Side-chain changes in an antibody Fv modelled against ribosomal protein uL23

The starting design was an antibody Fv that sat across helices and loops of the large ribosomal subunit protein uL23, using both variable domains. All structures described here came from modelling, and all effects on binding were computed from those structures rather than measured.

Target: MNLNDVIKGPLITEKLDKAREKFRQYSFIVDRKATKHDVARAVETLFKVTVEGVNTNIVRGKIKRVGRSIGKRPNFKKAVVTLKQGDSIELFEGGAA

Starting design: VH: QVQLQESGAEVMKPGASVKISCKATGYIFTDAFIEWMKQRPGGGLEYIGEIRPRNGDTYYNEKFKGKATFTADTSSNTAYMQLSSLTSEDSAVYYCARAHRGESYWGQGTTLTVSS VL: DIELTQSPATLSVTPGDSVSLSCRASQSVLFFLHWYQQKSHEPPRLLIKYTSQLISGIPSRFSGSGSGTDFTLSINSVETEDFGMYFCGQRLSHPVTFGGGTKLEIK

Predicted structure:
């Protein structure tokens, strides 16, 4: 898969910030077709770090009711990336400053 | 302290090939990437591509595919770039750079002159 | 390829002035925009990574801001050691690309 197409953006929540701090785990929204290998290669190339592990799962879009209509947010693929000790992705550090 | 020592200046004839070396010290060679850049007179910078010494993975800018070939020797902590079929358009300063954690450290540069 | 356009091409200033250098991308690079300094006869040196993160050892008078397509490098109270070339570079999309540079020179 083209590396430019793998990472769609960071996924930052309060819970994920704690995992980042404690376990060197970083979460991303990734292309649904991206494999664990695609994600690892993309993260290593973008951030010049070493990835020790990747876990992916599909996060189901939440069903919303608007009047009589039912809508659904799109599903997205989440990747949780664990970095080698000594590596970090400081972009996540610049959040609410 | 990180150091990247590139091989010395080269004067080459058109059609020849040259191999530029980049010896790394002061860090674990397999923890980082080696990037290669070209700077022509007038100052413009071009990214040629990169190699990951840990596993030999490479990426080449399309403009340099067939021109540049990267290798890395983890036993000597040295990265290499071979430039083939040299033309005057290849005359430039060539840099290697250590890329790690979003940071870069550049070697001193290798001046290549290709003349008839 | 993502094109980076730097302006102005040249800034002539007196030490003590504060300046801003512009970098504009042809499409969004999110925050993957980096700034480099190159003095005469030296290799480029990274100043700022990821738009605004100052590299260790770089003076605090340097700062970066922006997002997406518009980025700024600011130097508060220019010192004589700051004169030289400044490049922006994007690392979101392969190939990595650089701007044409801004020359900061003494007036």

Numbering is sequential along each chain. At the centre, target Lys48 formed salt bridges with heavy-chain Glu35 and Glu50, while the CDR-H3 backbone hydrogen-bonded to the backbone of target Phe47 and Lys48. Light-chain Phe31, Phe32 and Tyr50 covered the target's hydrophobic Leu46, Phe47 and Leu91.

Round 1 put threonine in place of heavy-chain Phe33, lysine in place of heavy-chain Arg52 and glycine in place of light-chain Ser93. On the target, the phenylalanine had rested against Glu44 and Lys48, the arginine had bonded to Glu44 and Thr50, and the serine to Asn4. Predicted binding was about the same, and the starting design remained the reference, the best design so far. The Fv took a different pose, in which those contacts were lost and the lysine grazed target Ala96, so the result said little about their value in the original pose.

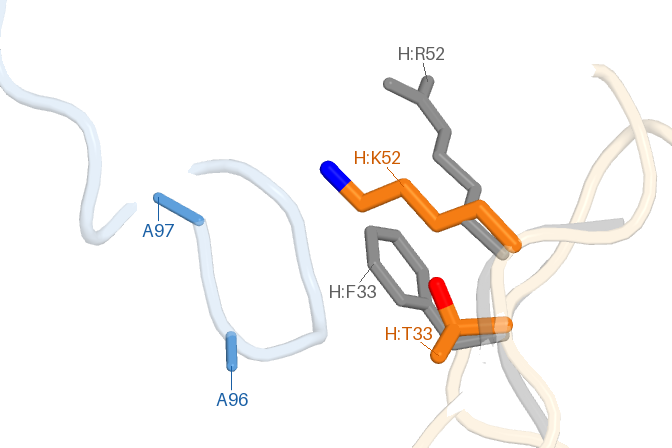
Threonine and lysine in place of heavy-chain Phe33 and Arg52 near target Ala96 and Ala97, with the old binder laid onto the new pose (old side chains gray, new orange, target blue). Here and below, any dashes link polar atoms that lie close in one sampled model; the discussion ignores those that don't recur across predictions.

Round 2 tried methionine in place of heavy-chain Arg101, whose side chain had bonded to target Ser88 and Glu90. The variant was level by the score and was set aside. Methionine kept the backbone hydrogen bonds and the packing against target Asp87, suggesting that the charged tip was dispensable.

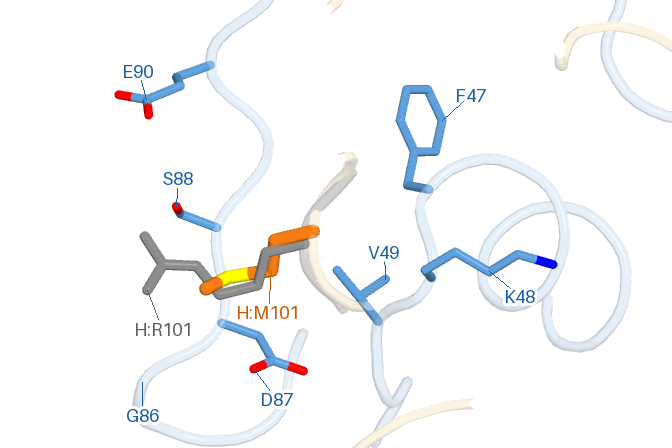
Methionine in place of heavy-chain Arg101, with target Phe47, Lys48, Asp87, Ser88 and Glu90.

Round 3 combined tryptophan in place of heavy-chain Arg52, aspartate in place of light-chain Lys49 and leucine in place of light-chain Ser93. The old residues had engaged target Glu44 and Thr50, Glu90, and Asn4, respectively. A large predicted loss followed. No reliable pose emerged; bulk near target Glu44 or repulsion from Glu90 could have contributed.

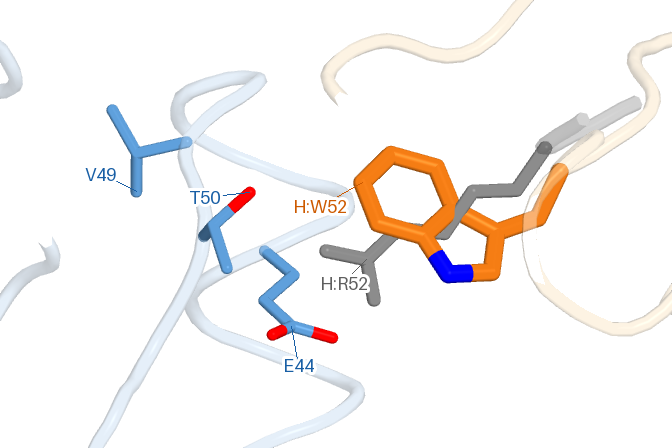
Tryptophan in place of heavy-chain Arg52, laid onto the earlier pose beside target Glu44, Val49 and Thr50.

Round 4 introduced valine in place of heavy-chain Ala99, arginine in place of light-chain Leu30 and phenylalanine in place of light-chain Leu92. The alanine had lain against target Lys48, the first leucine had lacked a stable partner, and the second had brushed target Asn4 and Leu46. The variant was predicted to bind more tightly and became the reference. On the target, valine still met Lys48, arginine hydrogen-bonded to the backbone of Ile7 and Lys8, and phenylalanine packed against Asn4. A broader light-chain footprint may have helped, although no change was tested alone.

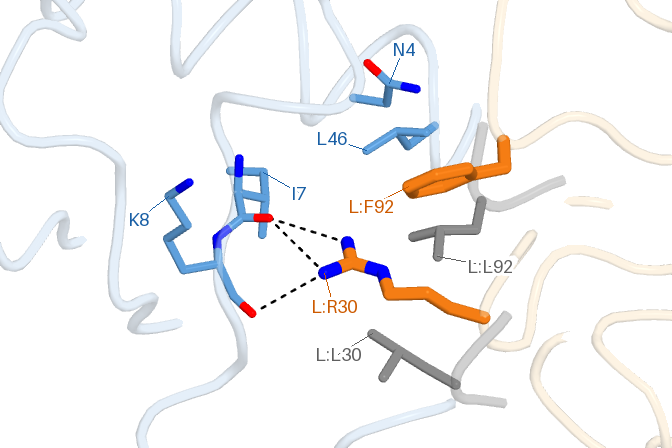
Arginine and phenylalanine in place of light-chain Leu30 and Leu92, with target Asn4, Ile7, Lys8 and Leu46.

Round 5 put tyrosine in place of heavy-chain Asp31, glutamate in place of light-chain Arg30 and threonine in place of light-chain Gln53. On the target, the aspartate had paired with Lys84, the arginine had held the Ile7 and Lys8 backbone, and the glutamine had skimmed Glu90 and Leu91. This set was inferior by the score. Tyrosine lay against the same lysine and threonine stayed marginal, while glutamate, unable to donate hydrogen bonds, lost the backbone contacts, a plausible cause.

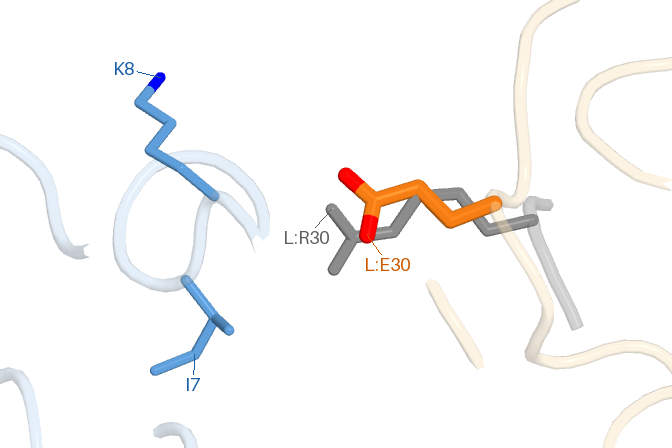
Glutamate in place of light-chain Arg30, with target Ile7 and Lys8.

Round 6 tested phenylalanine in place of heavy-chain Glu35, a salt-bridge partner of target Lys48. It was predicted to impair binding severely. The ring packed against the lysine, but apparently could not substitute for a complementary charge.

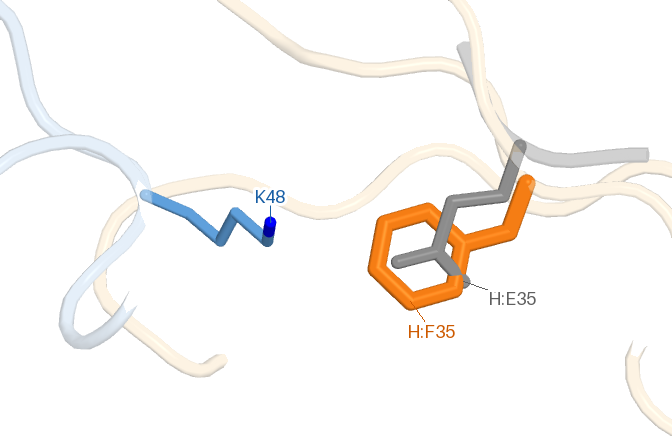
Phenylalanine in place of heavy-chain Glu35, with target Lys48.

Round 7 examined lysine alone in place of heavy-chain Arg52, which had bonded to target Glu44 and Thr50. The predicted loss was large. The salt bridge survived but the hydrogen bond to the threonine did not, suggesting that this pose needed arginine's branched tip to reach both partners.

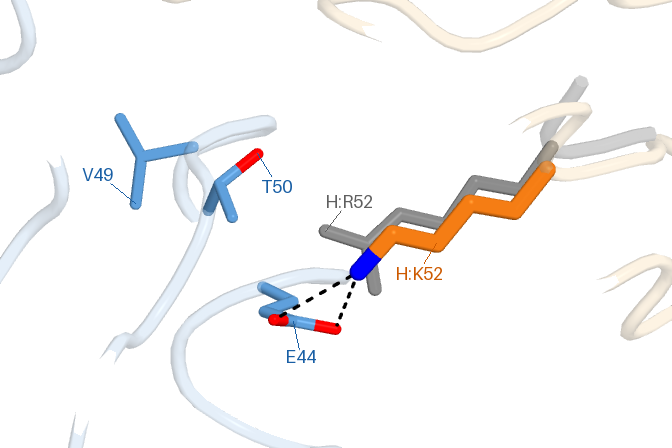
Lysine in place of heavy-chain Arg52, with target Glu44, Val49 and Thr50.

In round 8, alanine stood in place of light-chain Phe92, which had covered target Asn4. The variant was predicted to bind more weakly. Alanine scarcely reached the target, and light-chain Arg30 lost its bond to target Ile7, although heavy-chain Arg101 regained bonds to target Ser88 and Glu90. The ring probably supplied packing and steadied this edge of the interface.

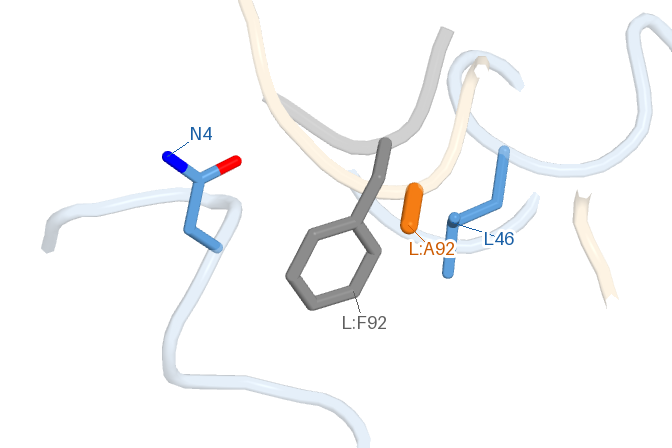
Alanine in place of light-chain Phe92, with target Asn4 and Leu46.

Round 9 tried glutamine in place of light-chain His94, which had grazed target Thr45. This gave a predicted gain and was carried forward. Glutamine's contact was equally faint, but light-chain Tyr50 gained a hydrogen bond to the backbone of target Leu46, so the benefit may have been indirect.

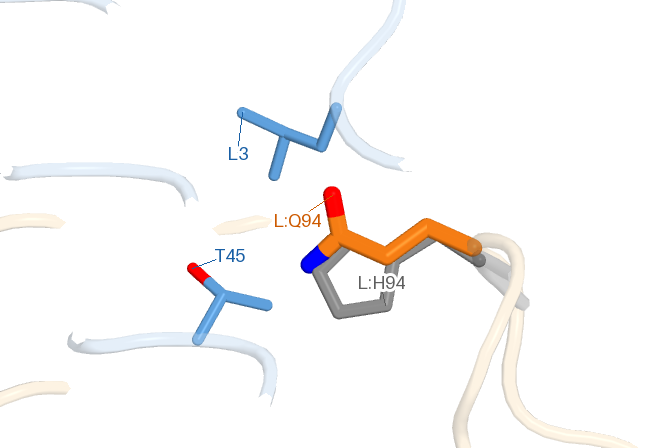
Glutamine in place of light-chain His94, with target Leu3 and Thr45.

Round 10 put glycine in place of light-chain Ser93, a hydrogen-bond partner of target Asn4. Predicted binding hardly moved, and serine was retained. The bond disappeared, implying that it had contributed little overall.

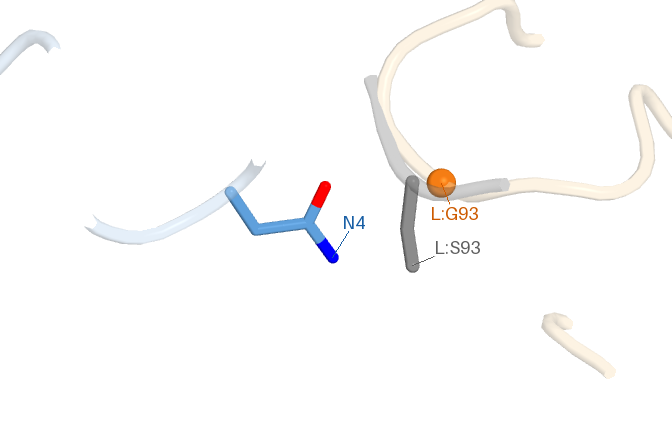
Glycine in place of light-chain Ser93, with target Asn4.

Round 11 introduced lysine in place of heavy-chain Gly102, whose backbone had bonded to that of target Phe47. The variant was far inferior by the score. The pose shifted and the lysine found no lasting partner. Despite new contacts elsewhere, CDR-H3 lost its backbone bonds to target Phe47 and Lys48, probably because there was no room for a long side chain.

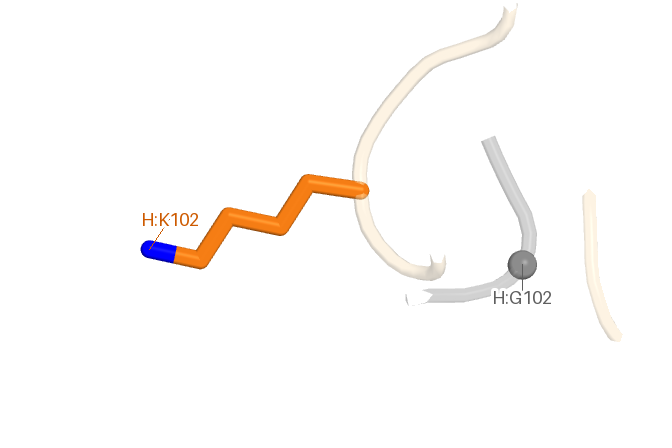
Lysine in place of heavy-chain Gly102, with the old binder laid onto the new pose.

Round 12 tested valine in place of light-chain Arg91, which had lightly touched target Leu46 and Lys48. It was predicted to improve binding and entered the reference. Valine only brushed the leucine, while light-chain Arg30 packed against target Lys8 and regained a bond to its backbone. Removing a positive charge near target Lys48 may also have relieved repulsion.

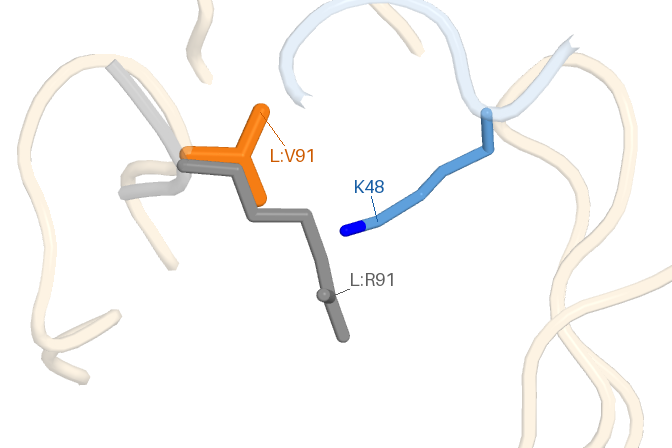
Valine in place of light-chain Arg91, with target Lys48.

Round 13 combined isoleucine in place of heavy-chain Phe33, asparagine in place of light-chain Arg30 and glutamine in place of light-chain Tyr50. Their respective target partners had been Lys48, Ile7 and Lys8, and Leu46 and Phe47. The variant was predicted to bind far more weakly. It could not be placed reliably, and the loss could not be assigned to one change.

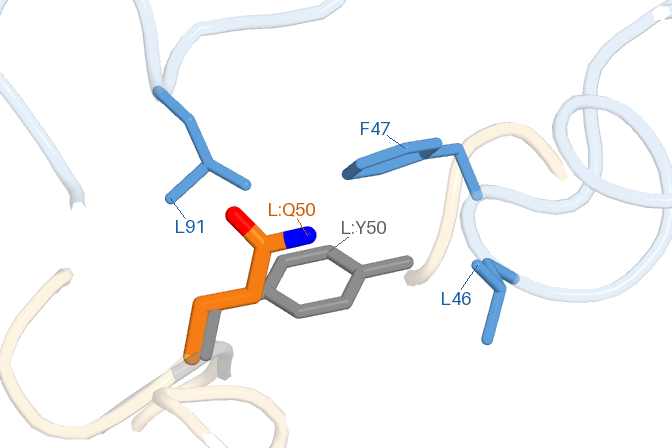
Glutamine in place of light-chain Tyr50, laid onto the earlier pose beside target Leu46, Phe47 and Leu91.

In round 14, tyrosine stood in place of light-chain Arg30, which had held target Ile7 and Lys8. The result was a predicted loss. Tyrosine made no persistent contact, consistent with a need for arginine's flexible reach and hydrogen-bond donors.

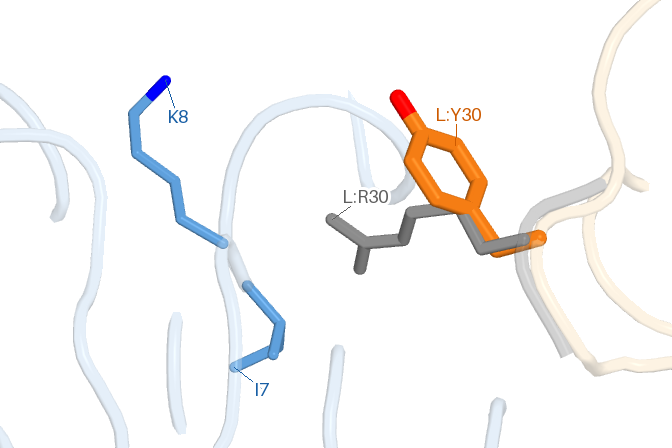
Tyrosine in place of light-chain Arg30, with target Ile7 and Lys8.

Round 15 put leucine in place of heavy-chain Phe33, which had lain against target Lys48. This was predicted to impair binding greatly, and the pose became uncertain. A flat ring seemed important to this arrangement, since its removal had been tolerated only in round 1, with other changes and a different pose.

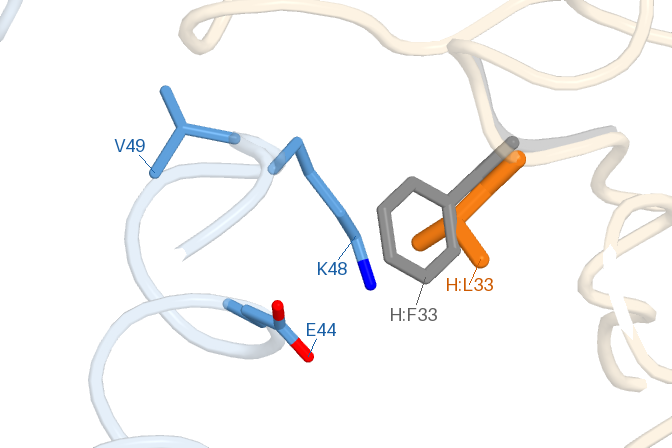
Leucine in place of heavy-chain Phe33, laid onto the earlier pose beside target Glu44, Lys48 and Val49.

Round 16 tried tryptophan in place of heavy-chain Asp31, the salt-bridge partner of target Lys84. The variant was comparable by the score and was not adopted. Tryptophan packed against the lysine, perhaps offsetting the lost charge pair.

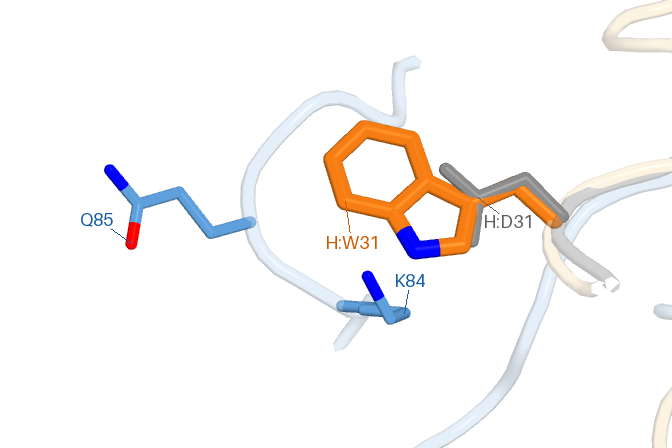
Tryptophan in place of heavy-chain Asp31, with target Lys84 and Gln85.

The best design was that of round 12, carrying heavy-chain Val99 and light-chain Arg30, Val91, Phe92 and Gln94. It was far superior to the start by the score, and its interface was predicted with confidence.

Final design: VH: QVQLQESGAEVMKPGASVKISCKATGYIFTDAFIEWMKQRPGGGLEYIGEIRPRNGDTYYNEKFKGKATFTADTSSNTAYMQLSSLTSEDSAVYYCARVHRGESYWGQGTTLTVSS VL: DIELTQSPATLSVTPGDSVSLSCRASQSVRFFLHWYQQKSHEPPRLLIKYTSQLISGIPSRFSGSGSGTDFTLSINSVETEDFGMYFCGQVFSQPVTFGGGTKLEIK

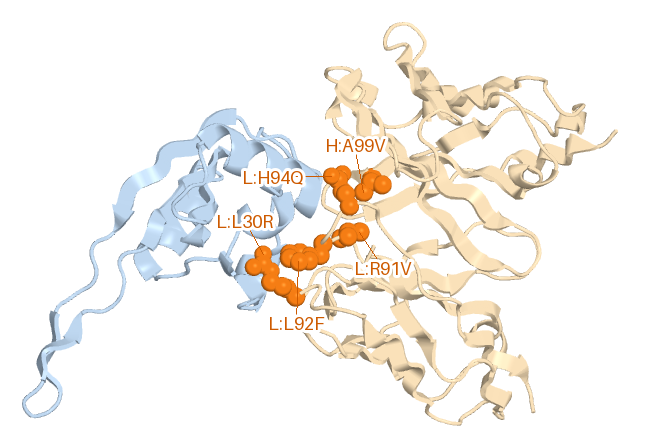
The final complex, with the target pale blue, the binder pale orange and side chains that differ from the start as orange spheres.

The predictions favored surrounding target Lys48 with acidic and aromatic side chains, here heavy-chain Glu35, Glu50 and Phe33, with heavy-chain Arg52 spanning target Glu44 and Thr50. They favored heavy-chain Gly102 for backbone pairing, beside light-chain aromatics over the hydrophobic patch around target Phe47. In the light chain they also preferred arginine at 30 and phenylalanine at 92 against the target's N-terminal segment, with valine at 91 and glutamine at 94. Heavy-chain positions 31 and 101 and light-chain position 93 tolerated the single changes tried. The changes to avoid, by these predictions, were removing an acid or ring beside target Lys48, crowding the CDR-H3 glycine, and replacing heavy-chain Arg52 or light-chain Arg30.